Nanobody recognition of an enterococcal immunoglobulin-like domain

The target is an immunoglobulin-like domain-containing protein from Enterococcus, of which the sequence here may represent a single domain. Its site consists mainly of beta-strand residues, bordered by loops, and the binder is a nanobody (VHH). All structures and binding effects described here are computed rather than measured, and experiments might give different results.

Target sequence: MYNGVESVVTEKEYTAIIEAKILTVDEYVPGTSTWVTGTYQGTLVEKVGLYINGEHIYSVPIDQADPPNFKYYRKGLLATDVVKVYIADKDDKELDQADVPIKQE

Starting nanobody: QVQLVESGGGLVQAGDSLRLSCAASGRISSIVAIAWFRQAPGKEREFVAAILWIVDLTYYADSVRGRFTISKDNAKNTVNLRMNSLKSEDTAIYYCAAAVRALNGNNWPPSKFDYWGQGTQVTVSS

Folding the sequences together gives this model.
Amino acid sequence: MYNGVESVVTEKEYTAIIEAKILTVDEYVPGTSTWVTGTYQGTLVEKVGLYINGEHIYSVPIDQADPPNFKYYRKGLLATDVVKVYIADKDDKELDQADVPIKQE
Amino acid sequence: QVQLVESGGGLVQAGDSLRLSCAASGRISSIVAIAWFRQAPGKEREFVAAILWIVDLTYYADSVRGRFTISKDNAKNTVNLRMNSLKSEDTAIYYCAAAVRALNGNNWPPSKFDYWGQGTQVTVSS
């Protein structure tokens, strides 16, 4: 079935687009933390994901009922891991990334 | 290229209130957070308070929590620090600073702030 593509102008389209950024990333404590957490801004942000030692890890939805917080379930990160968090839009386009501070022994 | 100009410092007595302002100009869309730091003679700059530029989140050092309030005036691109119940140990040069990259929410070192104002002196006499 064909659905027509129509541009819909709403009141929200007159509001300025907020540029996507990661604002804070909470320290991850090996052996204790089970979540990578922090805060973000951005009108288009819908997902959060990780890079672990350069490997792109799949994204998960950000809880839209809890702005501006993000969280990503991940236990078992080590002090020797190099971890980044990224935010993405609904189509998995990466919009920003930041280092995850990991507590050192 | 963010410019920051502090104002509002002065000489006050213990128990008084004072309001500092930090006017931001230039590439303000790049700002992640504005923070106040202070430096007493012979000491390192220490974190006082921060506010995230777009979202409504604030952070305070333990030594000022409950006495100081940081806020932003979006119409004027100005960040204010209202300081109540001032003590002699609050005497310092107060600096506003801007960060343009993500911060650790648990640690606010001066090295993470890219742009700095000139400083404004606050002196609290007993």
């Amino acid at each position: 079935m064909y659905n027509g593509v129509e541009s819909v102008v709403t009141e929200k389209e007159y509001t300025a687009i907020i540029e996507a950024k990661i604002l804070t990333v909470d320290e991850y404590v090996p052996g204790t933390s089970t979540w990578v957490t922090g805060t973000y801004q951005g009108t288009l942000v819908e997902k959060v994901g990780l890079y672990i030692n350069g490997e792109h890890i799949y994204s998960v939805p950000i809880d839209q009922a809890d702005p501006p917080n993000f969280k990503y379930y991940r236990k078992g990160l080590l002090a020797t891991d190099v971890v980044k968090v990224y935010i993405a839009d609904k189509d998995d386009k990466e919009l920003d990334q930041a280092d995850v501070p990991i507590k050192q022994e | 290229q963010v410019q920051l100009v502090e104002s509002g410092g002065g000489l006050v007595q213990a128990g008084d209130s004072l309001r500092l302002s930090c006017a931001a100009s230039g590439r303000i869309s790049s700002i992640v957070a504005i923070a106040w730091f202070r430096q007493a003679p012979g000491k390192e700059r220490e974190f006082v308070a921060a506010i995230l530029w777009i979202v409504d989140l604030t952070y305070y050092a333990d030594s000022v929590r409950g006495r100081f309030t940081i806020s932003k005036d979006n119409a004027k691109n100005t960040v204010n620090l209202r300081m109540n119940s001032l003590k002699s140990e609050d005497t310092a040069i107060y600096y506003c600073a801007a960060a343009v990259r993500a911060l650790n929410g648990n640690n606010w070192p001066p090295s993470k702030f890219d742009y700095w104002g000139q400083g404004t002196q606050v002196t609290v006499s007993s």

Numbering is sequential along each chain and follows no antibody scheme. In the starting model, CDR3 residue Leu103 forms main-chain hydrogen bonds with target Leu23 and Val25. Nearby, Ala102 contacts target Ile22, Asn104 contacts target Pro101, and Asn106 bonds to the backbone of target Glu27. From CDR1, Ser29 and Ser30 make backbone hydrogen bonds with target Lys21, and Val32 meets target Leu23. CDR2 covers target Ile18, Leu23, Thr24, Gln41 and Pro68. Each round makes replacements in the current lead, the best nanobody so far, and is judged against it.

1. Leu103Glu + Gly105Ser + Asn106Leu greatly reduces predicted binding. The variant cannot be placed reliably on the target, so its contacts are unknown. Glutamate may be unwelcome beside the nonpolar target residues Leu23 and Val25, and a leucine side chain cannot reproduce the hydrogen bond from Asn106 to target Glu27. The starting design remains the current lead.

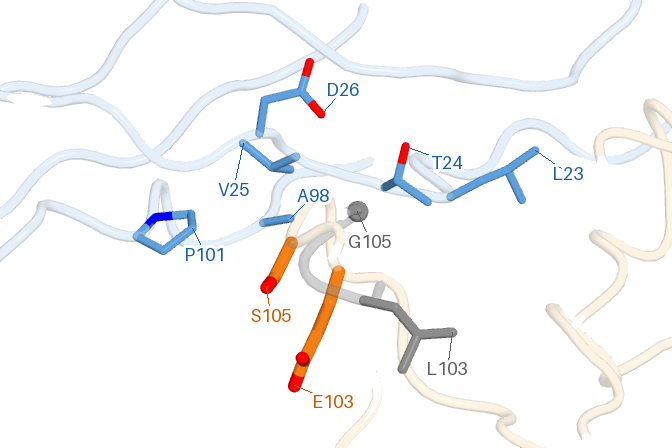
Leu103Glu + Gly105Ser overlaid on the earlier pose, with old side chains gray, new ones orange, and target Leu23 to Asp26, Ala98 and Pro101 blue. In every panel, a dashed line is a polar contact in that particular model; a bond that most other predictions lack is treated as absent in the text.

2. Ser29Gly + Gly105Glu is predicted to destabilize the complex strongly and is discarded. Previously, Ser29 bonds to target Lys21, and Gly105 grazes target Thr24, Val25 and Asp26. No dependable binding geometry remains. Glutamate could crowd this stretch and repel Asp26, while glycine at 29 could loosen CDR1.

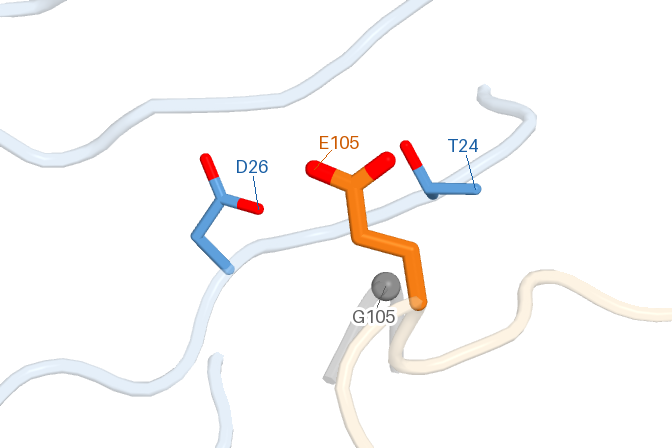
Gly105Glu beside target Thr24 and Asp26.

3. With Ile54Val + Ala102Val + Asn104Leu, predicted binding is greatly improved. Val54 keeps the contacts with target Ile18 and Gln41. Val102 reaches beyond target Ile22 to Leu23 and Ala98, and Leu104 adds target Val25 and Asp99 to the existing Pro101 contact. Broader nonpolar coverage by CDR3 plausibly outweighs the loss of the bond from Ser30 to target Lys21, although no replacement is tested alone. All three are carried forward.

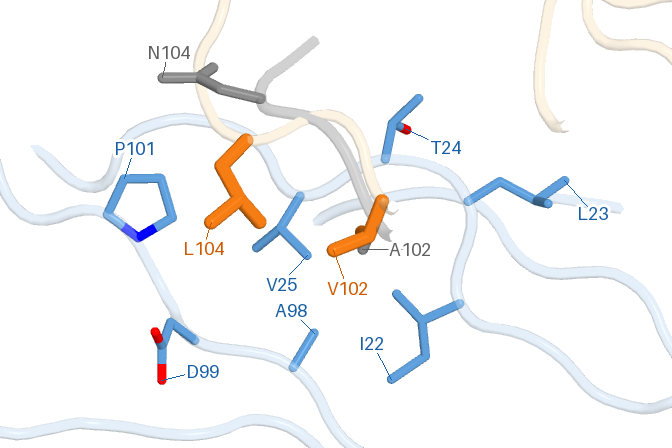
Ala102Val + Asn104Leu with target Ile22 to Val25, Ala98, Asp99 and Pro101.

4. Ser30Asn + Val32Lys + Tyr59Thr sharply reduces predicted binding and is not kept. In the current lead, Val32 rests against target Leu23, whereas Ser30 only brushes target Lys21 and Tyr59 skims target Thr24 and Thr39. The variant's placement is uncertain. A charged lysine facing Leu23 is one possible cause, since burying a charge against hydrocarbon is costly.

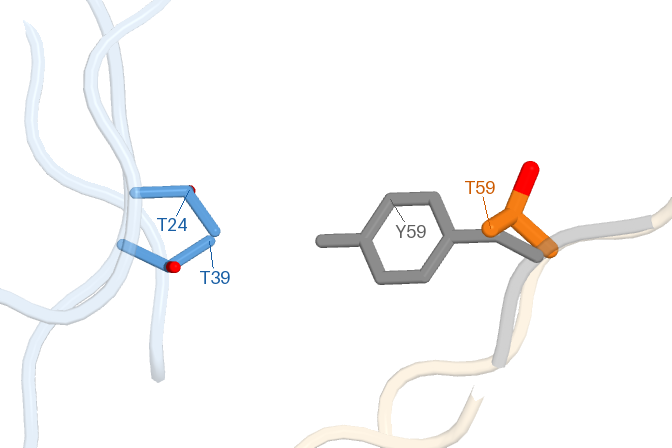
Tyr59Thr superimposed on the earlier pose, near target Thr24 and Thr39.

5. For Ser29Leu + Leu104Ile + Asn106Val, predicted binding is much reduced. Leu29 preserves the backbone bond to target Lys21, and Ser30 regains its own. However, Ile104 loses target Asp99 while retaining Val25 and Pro101. Asn106, which in the current lead hydrogen bonds to target Asp26 and the Glu27 backbone, gives way to a valine that simply leans on Glu27. These CDR3 losses appear to outweigh the CDR1 gain, and the current lead stands.

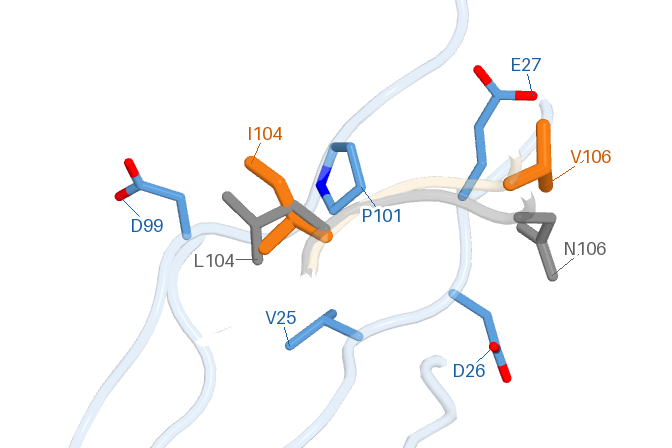
Leu104Ile + Asn106Val with target Val25, Asp26, Glu27, Asp99 and Pro101.

6. Val55Ile + Leu104Gly + Gly105Leu is predicted to destabilize the complex severely and is dropped. No reliable arrangement emerges. Glycine removes the side chain that covers target Val25, Asp99 and Pro101, and leucine may disturb the main-chain bond that Gly105 now makes with target Val25. The effect of enlarging Val55, against target Leu23, Gln41 and Pro68, cannot be separated from these.

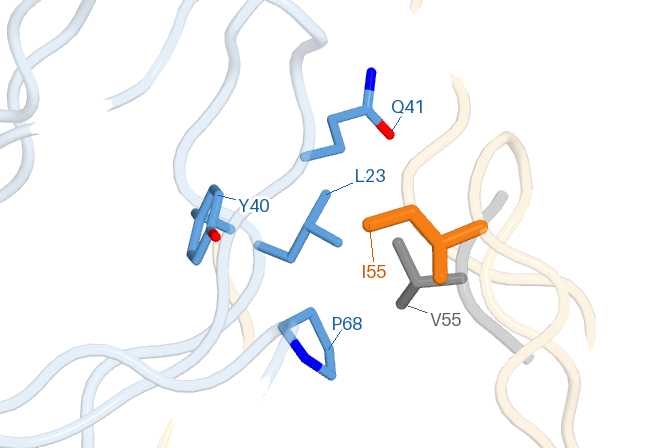
Val55Ile among target Leu23, Tyr40, Gln41 and Pro68.

7. Ile31Glu + Tyr59Thr + Gly105Trp leaves predicted binding greatly reduced. The new contacts cannot be assigned with confidence. Ile31 and Tyr59 are marginal to the earlier interface, whereas Gly105 bonds directly to the backbone of target Val25, so a bulky indole there may obstruct the close approach of the chains. The current lead is retained.

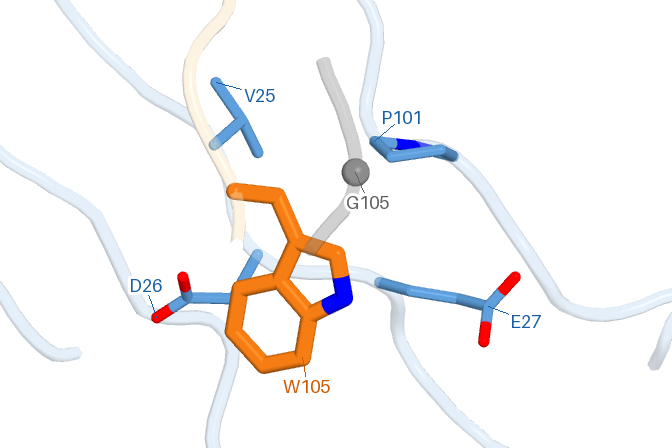
Gly105Trp overlaid on the earlier pose, with target Val25, Asp26, Glu27 and Pro101.

8. Val55Phe + Val102Leu + Leu103Met brings a large reduction in predicted binding and is set aside. All three original residues engage target Leu23, with Val102 also fitting against target Ile22 and Ala98. The variant has no well-defined position on the target. Because every replacement is nonpolar, the result suggests that size and shape matter here as well as hydrophobicity.

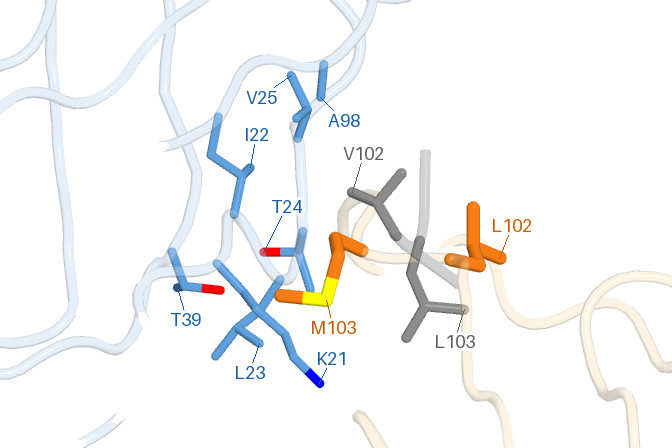
Val102Leu + Leu103Met superimposed on the earlier pose, with target Lys21 to Val25, Thr39 and Ala98.

9. With Ser29Gly + Val55Ile + Val102Ile, predicted binding is strongly reduced, and the current lead stays. Each valine gains only one carbon, yet the bound orientation becomes uncertain. Both valines adjoin target Leu23, where there may be little spare room. Added flexibility at position 29, which previously bonds to target Lys21, could also contribute.

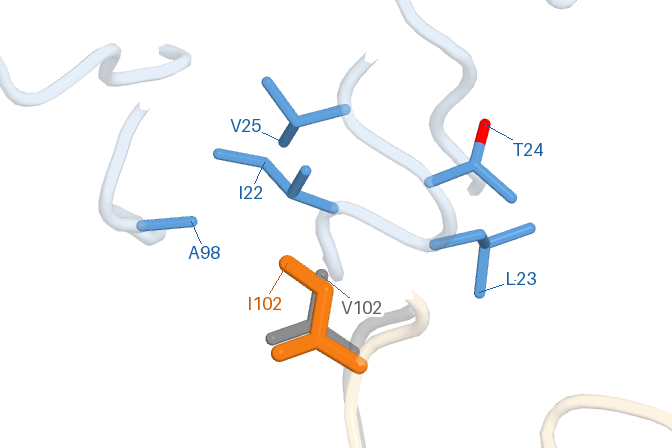
Val102Ile beside target Ile22 to Val25 and Ala98.

10. Val55Phe + Tyr59His + Leu104Glu is predicted to destabilize the complex greatly and is not adopted. Glu104 keeps target Pro101 but gives up leucine's contact with target Val25 and puts a negative charge near target Asp99, where repulsion is likely. Phe55 still meets target Leu23, Gln41 and Pro68, and His59 has no lasting contact. Elsewhere, Val54 loses target Ile18 and Gln41, perhaps displaced by the neighboring ring, and Ser29 loses its bond to target Lys21.

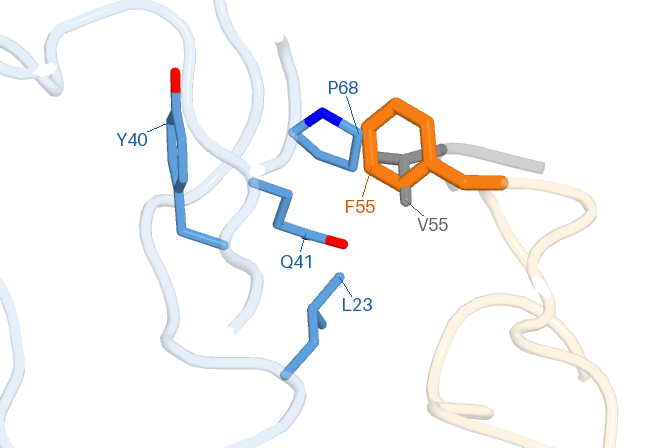
Val55Phe among target Leu23, Tyr40, Gln41 and Pro68.

11. Val32Ile + Leu103Ile improves predicted binding. Ile32 contacts target Leu23 as valine did, and Ile103 preserves both the main-chain bonds to target Leu23 and Val25 and the contact with target Thr24. The unchanged partners do not explain the gain, though the larger side chain at 32 may fit Leu23 more closely. Both replacements enter the current lead.

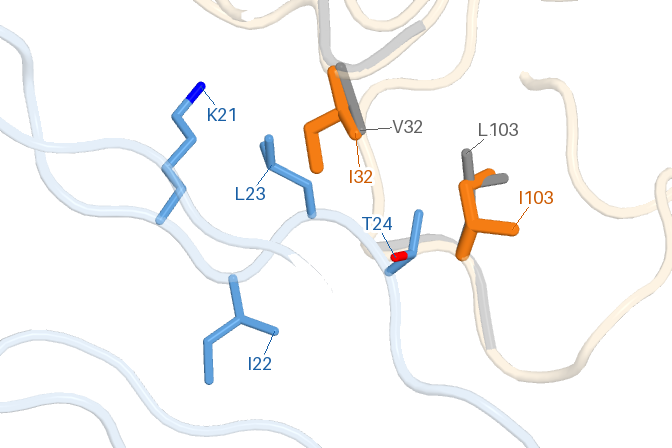
Val32Ile + Leu103Ile with target Lys21, Ile22, Leu23 and Thr24.

12. For Ser30Arg + Val102Glu, predicted binding is sharply reduced. Ser30 lies at the periphery by target Lys21, but Val102 nestles among target Ile22, Leu23, Thr24 and Ala98. The variant yields no trustworthy complex, possibly because a carboxylate would have to shed water to enter this largely nonpolar patch. Neither replacement is kept.

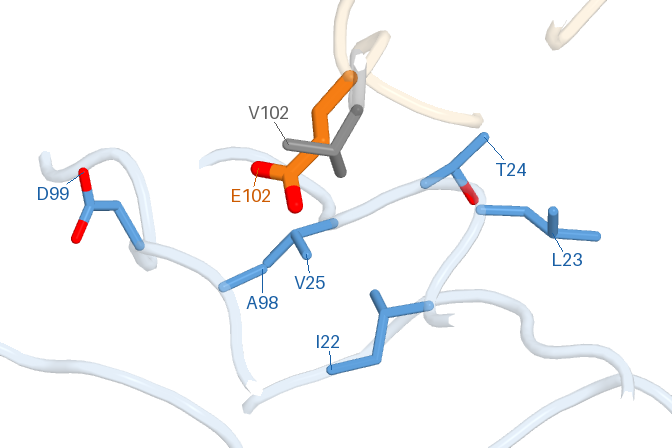
Val102Glu beside target Ile22 to Val25, Ala98 and Asp99.

13. Val55Gln + Tyr59Phe is predicted to destabilize the complex strongly and is discarded. Where valine touches target Leu23, Gln41 and Pro68, Gln55 retains only Pro68. Phe59 loses tyrosine's faint contacts with target Thr24 and Thr39, and binder Leu52 also parts from Thr24. A flexible polar amide probably suits this surface poorly, although removal of the tyrosine hydroxyl may matter too.

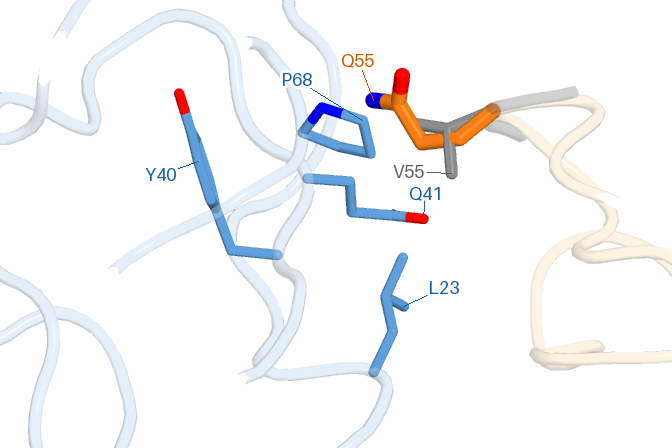
Val55Gln among target Leu23, Tyr40, Gln41 and Pro68.

14. Leu52Ile + Ile103Val greatly reduces predicted binding, so the current lead holds. Beforehand, Leu52 lies against target Leu23 and Thr24, and Ile103 pairs with the same strand and touches Thr24. Afterward, the interface is too uncertain to describe. Moving the branch point at 52 while shortening the side chain at 103 may leave Thr24 poorly covered.

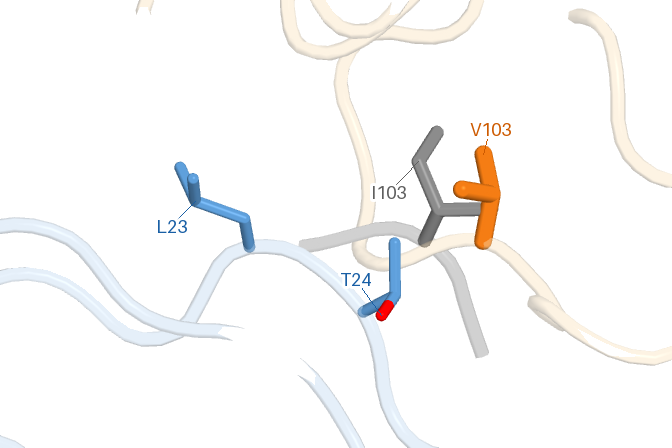
Ile103Val beside target Leu23 and Thr24.

15. With Ile31Leu + Ile32Pro + Asn106Thr, predicted binding is much reduced, and the variant is dropped. It cannot be positioned reliably. Ile31 has only a glancing contact with target Lys21, but proline could distort CDR1 where Ile32 meets target Leu23. Threonine, although polar, may be too short to reproduce the bonds from Asn106 to target Asp26 and Glu27.

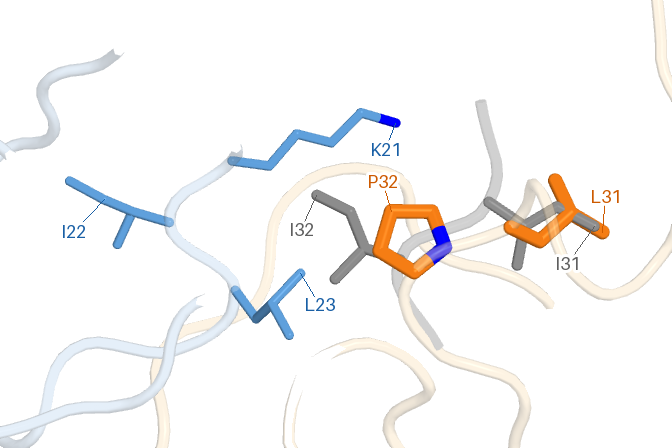
Ile31Leu + Ile32Pro overlaid on the earlier pose, with target Lys21, Ile22 and Leu23.

16. Asp56Gly + Leu57Thr + Ile103Leu is predicted to stabilize the complex. Position 56 has no persistent target contact before or after, and Thr57 still grazes target Pro68 but no longer Thr39. The restored Leu103 keeps the main-chain bonds while losing target Thr24. Elsewhere, binder Trp108 gains Thr24, Leu52 gains target Thr39, and Asn106 releases target Asp26. The benefit may be indirect, through a more adaptable CDR2 or less negative charge facing an acidic target, and does not establish that leucine is preferable at 103. All three replacements are carried forward.

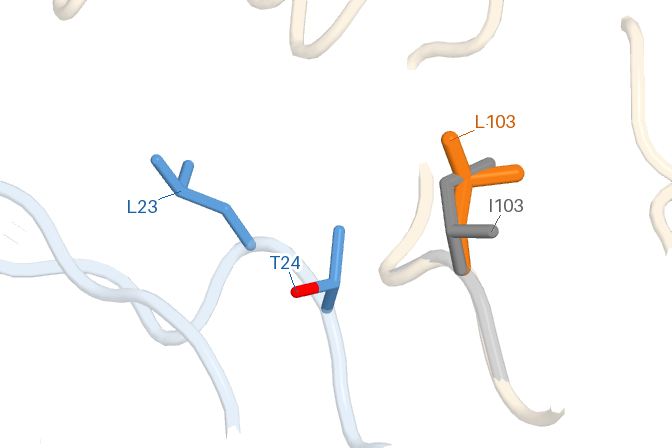
Ile103Leu beside target Leu23 and Thr24.

17. Leu52Pro + Val55Asp + Leu104Tyr strongly reduces predicted binding and is not adopted. No credible bound arrangement is found. Proline may deform CDR2 where Leu52 covers target Leu23, Thr24 and Thr39, and aspartate brings charge to valine's place by target Leu23 and Pro68. Tyrosine may be too large for the space leucine occupies by target Val25, Asp99 and Pro101.

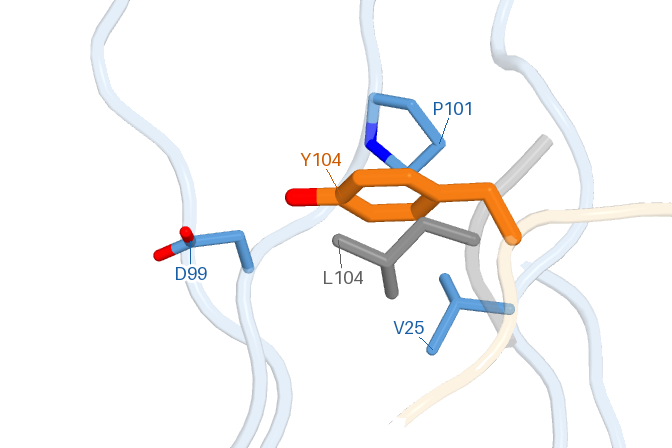
Leu104Tyr superimposed on the earlier pose, with target Val25, Asp99 and Pro101.

The best design overall comes from round 16 and differs from the start by Val32Ile + Ile54Val + Asp56Gly + Leu57Thr + Ala102Val + Asn104Leu. Its predicted binding is greatly improved over that of the starting nanobody, and its interface is modelled with confidence.

Final nanobody: QVQLVESGGGLVQAGDSLRLSCAASGRISSIIAIAWFRQAPGKEREFVAAILWVVGTTYYADSVRGRFTISKDNAKNTVNLRMNSLKSEDTAIYYCAAAVRVLLGNNWPPSKFDYWGQGTQVTVSS

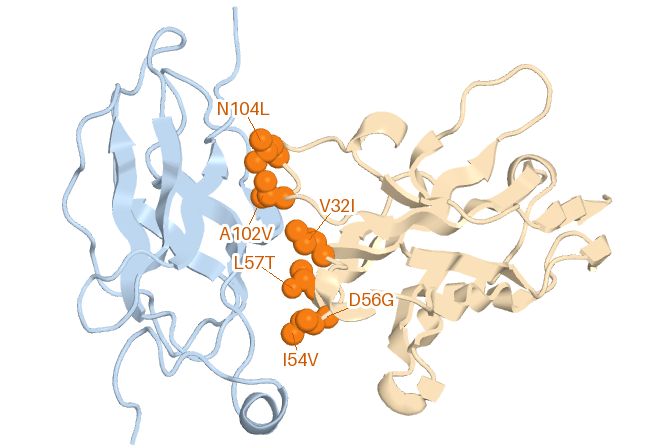
The final complex, with the target pale blue, the binder pale orange and side chains that differ from the start as orange spheres.

The predictions favor a binder whose CDR3 pairs with the target backbone at Leu23 and Val25 and flanks that pairing with closely fitted aliphatic side chains. In the nanobody, this means leucine or isoleucine at 103 and glycine at 105, with valine at 102 against target Ile22 and Ala98 and leucine at 104 across target Val25, Asp99 and Pro101. Binder Ile32, Leu52 and Val55 surround target Leu23, Val54 meets target Ile18 and Gln41, and Trp108 covers target Thr24. At the ends of the site, binder Ser29 and Asn106 hydrogen bond to target Lys21 and Glu27, respectively.

Because replacements always come in groups, preferences at individual positions remain inferences. With that limit, the predictions disfavor charge at binder positions 32, 55 and 102 to 104, any of the tested side chains at 105, proline at 32 or 52, and loss of the amide at 106. They also disfavor enlarging the valines at 55 and 102, where compact nonpolar side chains appear to suit this target best.